A nanobody on the helices of a Vibrio HEPN domain protein, one mutation at a time

We have two chains in front of us. The target is a HEPN domain-containing protein from Vibrio, and the sequence shown may be only one domain of it.

Target: MITPLELLEHSQALYAQPDKNEVVLRNVARNSYYALFHKLGECQGLPNLETKKKDFGSHEVLIQRLRKSDNESYREWGLELSKLKLKRTKADYNLSRRFSDDDARKSIKVTQKIFEAMSSSRQEGIDEQENTNVLFDGCDQTKDESIKPCQPQLKVVK

The binder is a nanobody, a single antibody domain that reaches its target mainly with three loops, CDR1, CDR2 and CDR3.

Starting binder: QVKLEESGGGSVQTGGSLRLTCAASGRTSSFYPMGWFRQAPGKEREFVSGISFLGRRIGYADSVKGRFTISRDNAKNTVDLQMNSLKPEDTAIYYCAAQDFPYPLDRIEKYDYWGQGTQVTVSS

Folding the sequences together gives this model.
Amino acid sequence: MITPLELLEHSQALYAQPDKNEVVLRNVARNSYYALFHKLGECQGLPNLETKKKDFGSHEVLIQRLRKSDNESYREWGLELSKLKLKRTKADYNLSRRFSDDDARKSIKVTQKIFEAMSSSRQEGIDEQENTNVLFDGCDQTKDESIKPCQPQLKVVK
Amino acid sequence: QVKLEESGGGSVQTGGSLRLTCAASGRTSSFYPMGWFRQAPGKEREFVSGISFLGRRIGYADSVKGRFTISRDNAKNTVDLQMNSLKPEDTAIYYCAAQDFPYPLDRIEKYDYWGQGTQVTVSS
């Protein structure tokens, strides 16, 4: 079993290599995205989508639920997750396109900032919520628009 | 603002042990690597040991491998350096340092935050 934080630290370790090449930079973006995706899957109080589309994968469902939330931070984090998803898709599939150090660095930076923001929120009075340790279903590995997008998997949402 | 404060320095005989602690306060170094550096009189500051946020990446200078152990407690926002089998050549001012982005652990120029230092003296 692994945690979203362990995915983030692995992404950081990849970036910290001396002489990293483009394959490593693409893996940094990939791991950062999945760390953030699974971390944001811990958000509570997300609205259900009124219309379920057959083409939405579980990653897009999460993004849309965040973007439609009454919580301003959740809406902003959903937007950032959507941008990181595009970066991950470039890393996975656009092999002929250059993937830069800056692409990887920004992926880590956005992910770290959101992890910090969520950790601060949780420390404030949330320790007394007995379900703050909600079972993390995101580690079950799910199928999405990619072949092996993350180490954990989620059920496909219709 | 991040502040780093070292403690645990002092004088010991050759073969002795000391434990240094670095406490981070203010805007804590969340998700940042931290490390220890040292400077002997007349010498340049050199890397001693570094540790990533979850402790899965750890580095040691060759001169201290097997004798020193770095550890991190994120609940207390502290990083410790257990120094065993101390030698006179370990005598130096020891500095705690932190990066604000995950760079290689031994790159002194990538550490943006520094403590005031604590003296370690190892007598013959």
């Amino acid at each position: 079993m692994i945690t979203p934080l362990e995915l983030l630290e692995h992404s950081q370790a990849l970036y910290a290599q001396p002489d990293k090449n483009e394959v490593v930079l693409r893996n940094v973006a990939r791991n950062s995205y999945y760390a953030l995706f699974h971390k944001l899957g811990e958000c509570q109080g997300l609205p259900n989508l009124e219309t379920k589309k057959k083409d939405f994968g579980s990653h897009e469902v999460l993004i849309q639920r965040l973007r439609k939330s009454d919580n301003e931070s959740y809406r902003e984090w959903g937007l950032e997750l959507s941008k990181l998803k595009l970066k991950r898709t470039k890393a996975d599939y656009n092999l002929s396109r250059r993937f830069s150090d800056d692409d990887a660095r920004k992926s880590i930076k956005v992910t770290q900032k959101i992890f910090e923001a969520m950790s601060s929120s949780r420390q404030e009075g949330i320790d007394e919520q007995e379900n703050t340790n909600v079972l993390f279903d995101g580690c079950d590995q799910t199928k999405d628009e990619s072949i092996k997008p993350c180490q954990p998997q989620l059920k496909v949402v219709k | 603002q991040v502040k780093l404060e070292e403690s645990g320095g002092g004088s010991v005989q050759t073969g002795g042990s000391l434990r240094l602690t670095c406490a981070a306060s203010g805007r804590t170094s969340s998700f940042y690597p931290m490390g220890w550096f040292r400077q002997a009189p007349g010498k340049e500051r050199e890397f001693v040991s570094g540790i990533s946020f979850l402790g899965r990446r750890i580095g040691y200078a060759d001169s201290v491998k097997g004798r020193f152990t770095i550890s991190r407690d994120n609940a207390k926002n502290t990083v410790d350096l257990q120094m065993n089998s101390l030698k006179p050549e370990d005598t130096a001012i020891y500095y705690c340092a932190a990066q604000d982005f995950p760079y290689p652990l031994d790159r002194i120029e990538k550490y943006d935050y520094w403590g005031q230092g604590t003296q370690v003296t190892v007598s013959s």

Residues are numbered straight along each chain, not by an antibody scheme. Everything here is computed: the interfaces are models, and the effects on binding are predictions scored from those models, with nothing measured.

The site is mostly helical. One stretch of the target runs from L5 to A16, and a second from R105 to S119. Together they offer greasy residues (L5, L8, I108, F115), acids (E6, E9, E116) and the polar Q12 and Q112.

In the starting model, CDR1 places F31 against the target's L5, F115 and E116, while R27 forms a salt bridge with E116. In CDR2, L54 covers L5, E6 and E9. In CDR3, F101 sits among Y15, R105, I108 and K109. Each variant below changes the incumbent, meaning the best design so far.

We begin in CDR1 with Y32→S. In the starting model, Y32 only brushes the target's Q112 and E116. The Y32→S variant's affinity for the target is estimated to be higher than that of the incumbent, so it becomes the new incumbent. S32 now hydrogen-bonds to Q112, and the backbone of the binder's D100 does too. A small polar side chain probably suits polar Q112 better than a bulky ring making little contact.

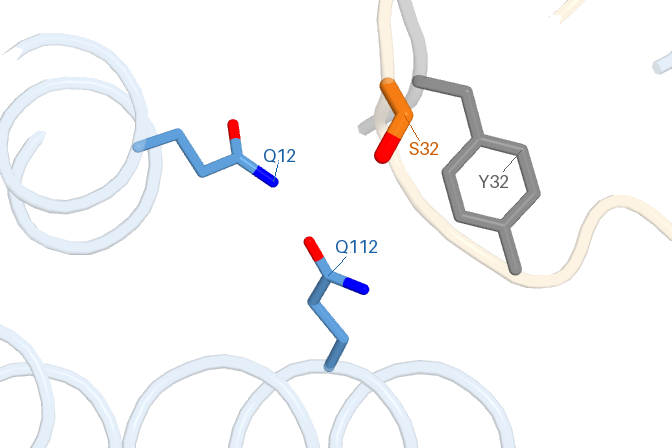
Close-up of Y32→S near the target's Q12 and Q112, with the old side chain in gray, the new one in orange and the target residues in blue. Only one of the repeated predictions is pictured each time, with dashes for its possible hydrogen bonds; the text follows the consensus of the predictions, so the two can differ.

Next is R57→Y, in CDR2. R57 lies against the target's A13, a small nonpolar residue that gives an arginine's charge nothing to pair with. The interface with the target after R57→Y is plausibly more stable, and the mutation is carried forward. Yet Y57 makes no lasting contact in this model. The visible gain is elsewhere, where the binder's P104 now touches A16. The contacts leave the improvement largely unexplained.

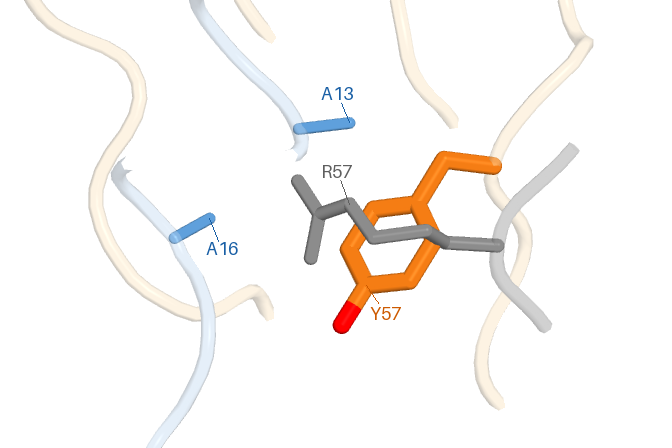
Close-up of R57→Y, with the target's A13 and A16 drawn.

Now CDR3, and D100→Y. D100 contributes through its backbone, which hydrogen-bonds to the target's Q112. The D100→Y variant binds the target worse, probably, and the incumbent stays. The new tyrosine merely grazes Q112, the backbone bond is gone, and the whole binder settles differently. Perhaps the large ring cannot be held where the smaller aspartate was, though with so different a pose that is a tentative reading.

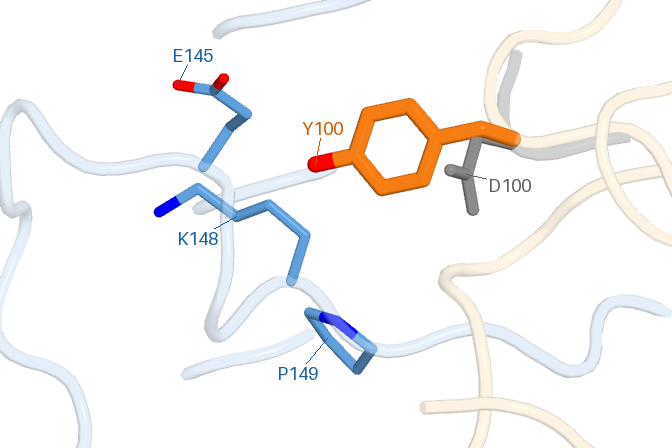
Close-up of D100→Y, with the old binder laid onto the new pose and the target's E145, K148 and P149 drawn.

Five residues along the same loop comes L105→Y. L105 has no lasting contact with the target. Modeling suggests that, upon L105→Y, the binder gains affinity for the target, and this variant becomes the incumbent. Y105 now rests against the target's A16. Elsewhere F31 reaches L8, and the backbones of G55 and R56 hydrogen-bond to E9, while F53 gives up its own backbone bond there. A longer aromatic side chain likely finds a surface that leucine did not.

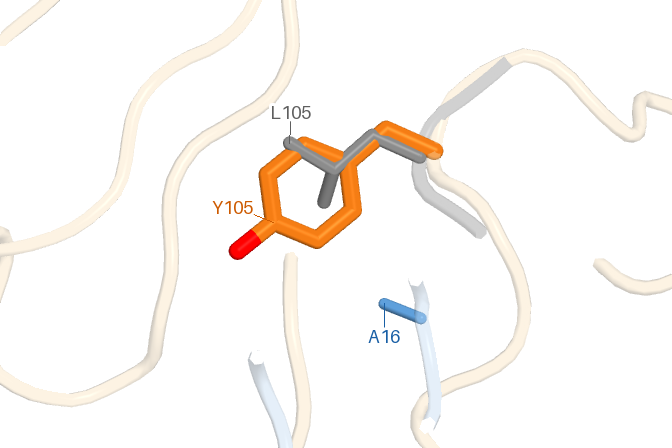
Close-up of L105→Y, with the old binder laid onto the new pose and the target's A16 drawn.

Back in CDR2, the mutation is R56→K. R56 is busy: it forms salt bridges with both E6 and E9 of the target, and its backbone hydrogen-bonds to E9. If R56→K is applied to the binder, binding is predicted to stay flat, and the incumbent is kept. K56 holds its salt bridge with E6 but loses E9. F53 recovers its backbone bond to E9, while G55 loses its own and F31 leaves L8. Keeping a positive charge beside E6 is probably enough to hold the balance.

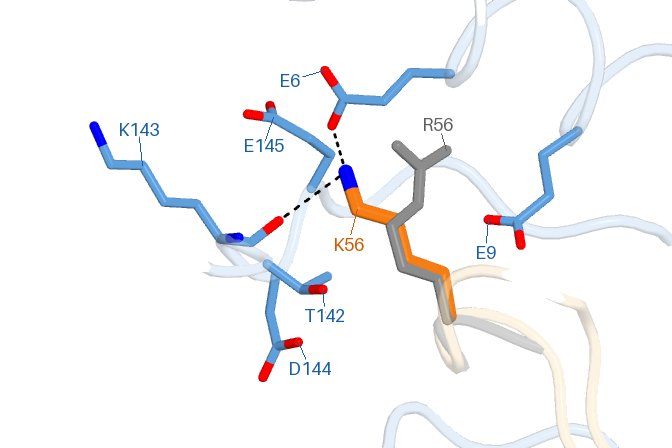
Close-up of R56→K, with the old binder laid onto the new pose and the target's E6, E9, T142, K143, D144 and E145 drawn.

In CDR1, we try S30→A. S30 sits at the margin, just grazing the target's E116. The S30→A variant's affinity for the target is estimated to be close to that of the incumbent, which stays. A30 touches nothing lastingly, while the binder's F53 spreads over L8, E9 and Q12. Exchanging one small side chain for another at the margin likely costs little, and the extra F53 contacts bring no clear predicted benefit.

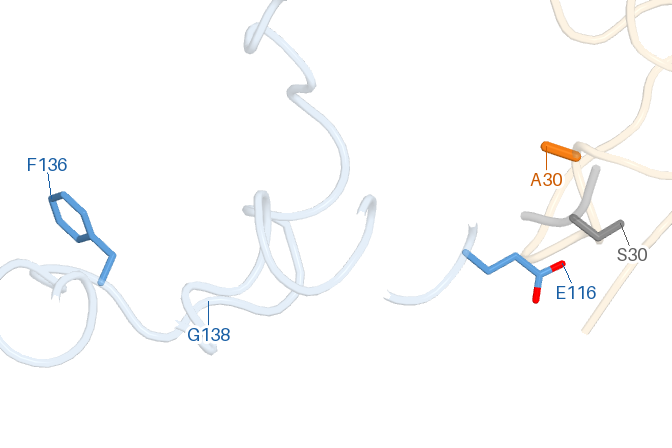
Close-up of S30→A, with the target's E116, F136 and G138 drawn.

The next variant carries R107→K, in CDR3. R107 has no lasting contact with the target. The interface with the target after R107→K is plausibly as stable as before, and the incumbent remains. K107 makes no lasting contact either. One positive side chain replaces another away from the contact surface, so a flat result is unsurprising.

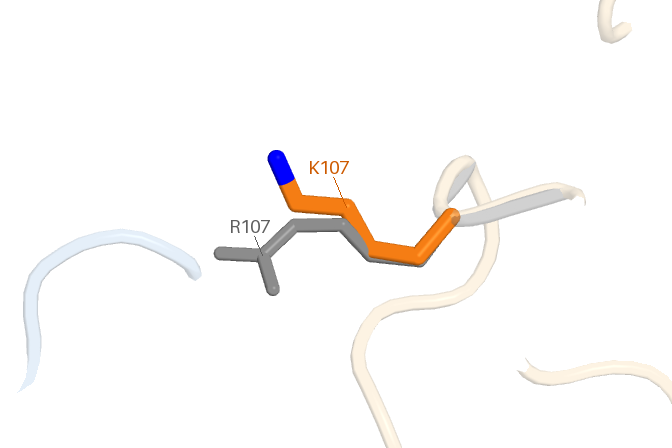
Close-up of R107→K, with the old binder laid onto the new pose and no target residue close enough to be drawn.

We return to position 56, this time with R56→Y. The incumbent still has the arginine, with its salt bridges to the target's E6 and E9. The R56→Y variant binds the target about equally, probably, so nothing is carried forward. Y56 has no charge to offer, but it hydrogen-bonds to E6, and its backbone keeps the bond to E9. As with lysine, F53 gains a backbone bond to E9 while G55 and F31 each lose a contact. It seems E6 can be satisfied by a positive charge or by a polar ring.

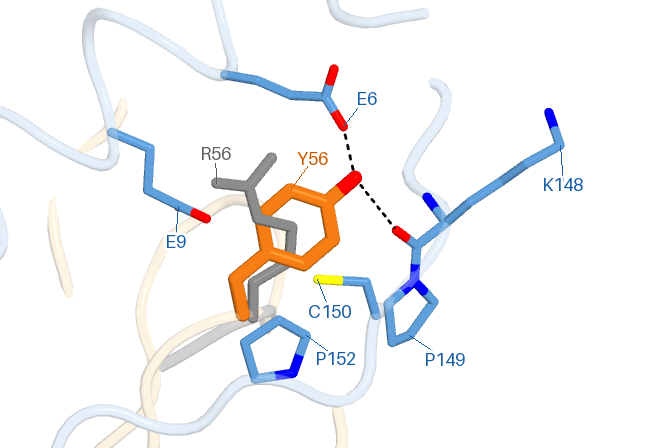
Close-up of R56→Y, with the old binder laid onto the new pose and the target's E6, E9, K148, P149, C150 and P152 drawn.

F101→Y adds a single hydroxyl in CDR3. F101 is nestled among the target's Y15, R105, I108 and K109. Modeling suggests that, upon F101→Y, the binder loses affinity for the target, and the incumbent stays. Y101 keeps K109 and picks up Q112, but leaves Y15, R105 and I108, and the binder's Y103 also lets go of Y15. F53 gains contacts with L8, E9 and Q12, which evidently don't compensate. The added polarity may simply fit poorly beside greasy I108.

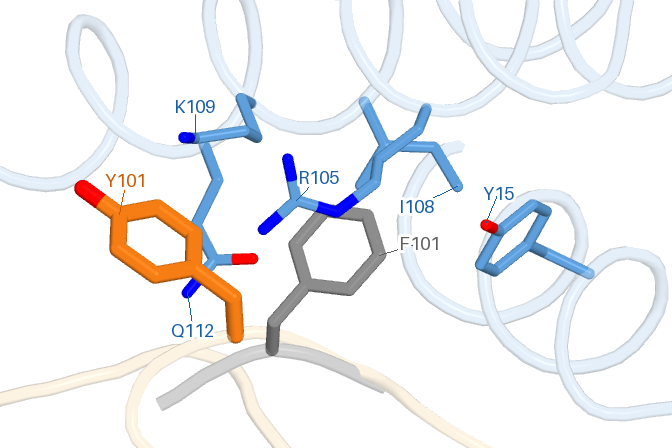
Close-up of F101→Y, with the target's Y15, R105, I108, K109 and Q112 drawn.

In CDR2 we have G55→P. G55 has no side chain to speak of, and its backbone hydrogen-bonds to the target's E9. If G55→P is applied to the binder, binding is predicted to go down, and by a large margin. The incumbent stays. P55 has no lasting contact, and the binder takes up a different pose. Proline is much stiffer than glycine, so the loop probably can't keep the shape that brings its backbone to E9.

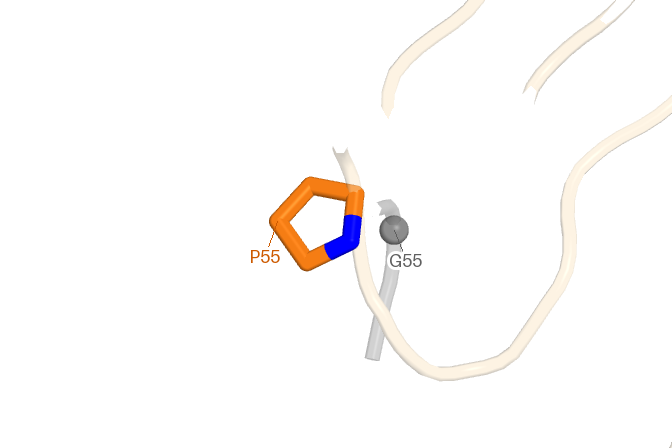
Close-up of G55→P, with the old binder laid onto the new pose and no target residue close enough to be drawn.

M34→V lies in CDR1, and M34 makes no lasting contact with the target. The M34→V variant's affinity for the target is estimated to be close to that of the incumbent, which is retained. V34 makes no lasting contact either. Both side chains are nonpolar, so the exchange is probably mild wherever the residue sits.

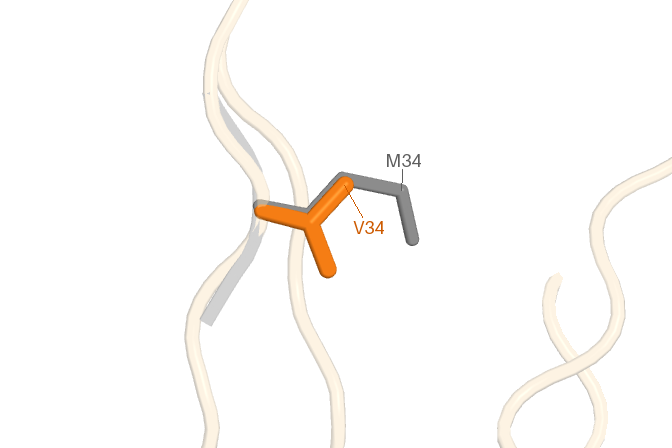
Close-up of M34→V, with the old binder laid onto the new pose and no target residue close enough to be drawn.

Near the end of CDR3 is Y111→G. Y111, too, has no lasting contact with the target. The interface with the target after Y111→G is plausibly far less stable, and the incumbent stays. G111 touches nothing. F31 moves off L8 and onto S119, and Y103 leaves Y15. These shifts look modest for so large a drop. One inference is that the tyrosine's bulk supports the loop from within the binder, and glycine removes it.

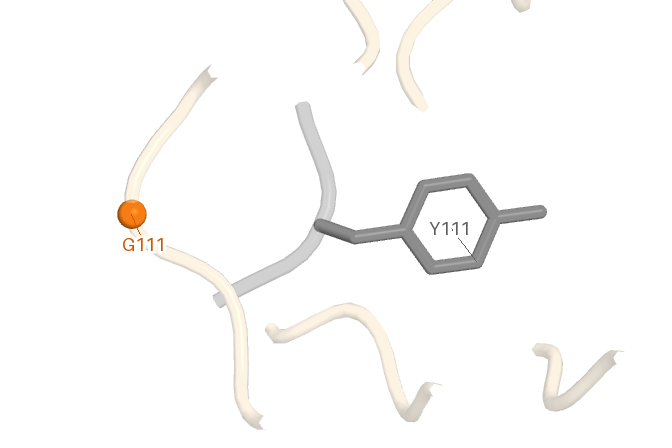
Close-up of Y111→G, with the old binder laid onto the new pose and no target residue close enough to be drawn.

P104→Y is also in CDR3. P104 rests against the target's A16. The P104→Y variant binds the target worse, probably, and is not carried forward. On paper Y104 does more: it keeps A16, adds Q17 and P18, and hydrogen-bonds to the backbone of both. The contacts don't explain the decline, and they remind us that a longer list of contacts is not the same as better predicted binding.

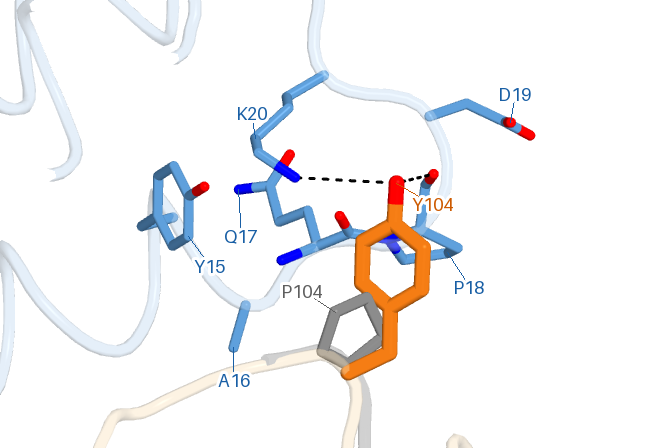
Close-up of P104→Y, with the target's Y15, A16, Q17, P18, D19 and K20 drawn.

In CDR1 comes R27→P. The starting model paired R27 with the target's E116, but in the incumbent R27 has no lasting contact. Modeling suggests that, upon R27→P, the binder retains its affinity for the target, and the incumbent is kept. P27 makes no lasting contact either. With the salt bridge already absent, there was probably little left to lose.

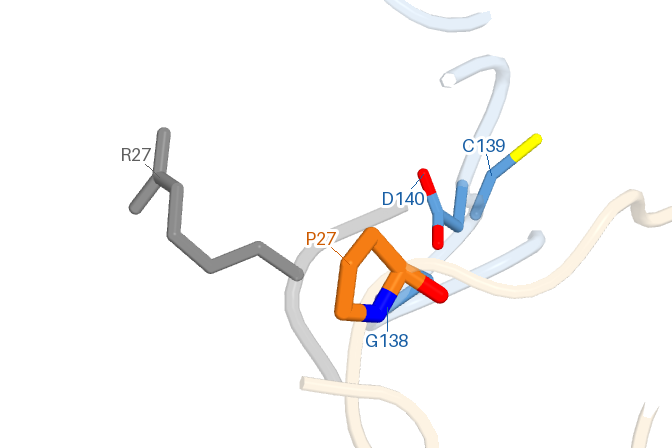
Close-up of R27→P, with the old binder laid onto the new pose and the target's G138, C139 and D140 drawn.

P102→V returns us to CDR3. P102 lies against the target's Q12 and I108. If P102→V is applied to the binder, binding is predicted to stay flat, and the incumbent stands. V102 touches the same two residues, and F53 again gains L8, E9 and Q12. One compact nonpolar side chain appears to do the other's work.

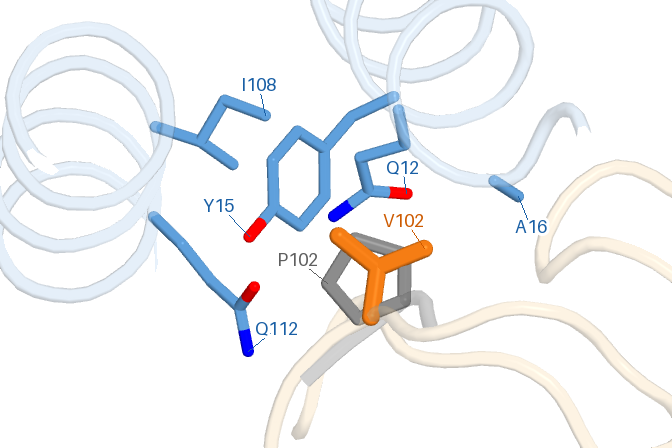
Close-up of P102→V, with the target's Q12, Y15, A16, I108 and Q112 drawn.

That completes the series. The best design carries Y32→S, R57→Y and L105→Y, and its predicted affinity is far better than that of the starting binder.

Final binder: QVKLEESGGGSVQTGGSLRLTCAASGRTSSFSPMGWFRQAPGKEREFVSGISFLGRYIGYADSVKGRFTISRDNAKNTVDLQMNSLKPEDTAIYYCAAQDFPYPYDRIEKYDYWGQGTQVTVSS

Its modelled interface earns moderate confidence. Y57, without a lasting contact when first introduced, here lies against the target's E9, H10 and A13 and hydrogen-bonds to H10. At the edge, the binder's F47 and D106 meet V156, and D62 meets K158.

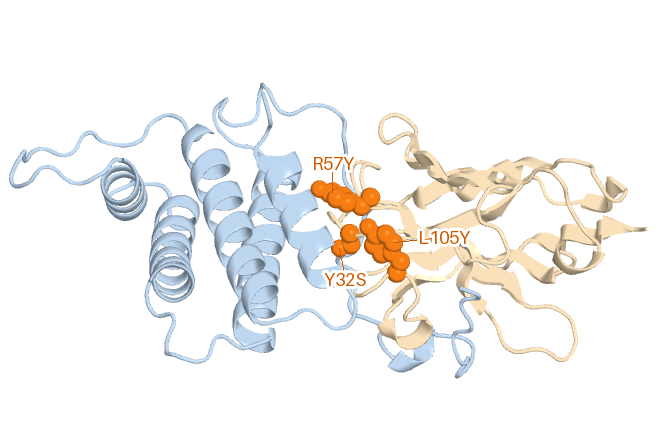
The whole final complex, target in pale blue and binder in pale orange, with the side chains that differ from the start as orange spheres.

So what does this target want from a binder? The predictions favor a greasy, aromatic CDR3 against the helices. Position 101 should stay phenylalanine, since even a hydroxyl is predicted to hurt. Position 102 wants something compact and nonpolar, proline or valine. Tyrosine is favored over leucine at 105, but proline over tyrosine at 104, so aromatics are not welcome everywhere.

In CDR2, position 56 needs a side chain that can satisfy the target's E6; arginine, lysine and tyrosine all manage. Position 55 should keep its flexible glycine, and proline there is the change to avoid. Tyrosine is favored over arginine at 57, for reasons the models only partly show. In CDR1, a small polar serine at 32 suits Q112. F31 and L54 hold central greasy contacts in the final model, but neither was varied, so their importance is inferred.

Two cautions concern the loop itself. Keep D100 rather than a bulky tyrosine, and keep Y111 rather than glycine, even though Y111 never touches the target. By contrast, the single changes tried at 27, 30, 34 and 107 are predicted to matter little, which makes those positions poor places to look for large gains.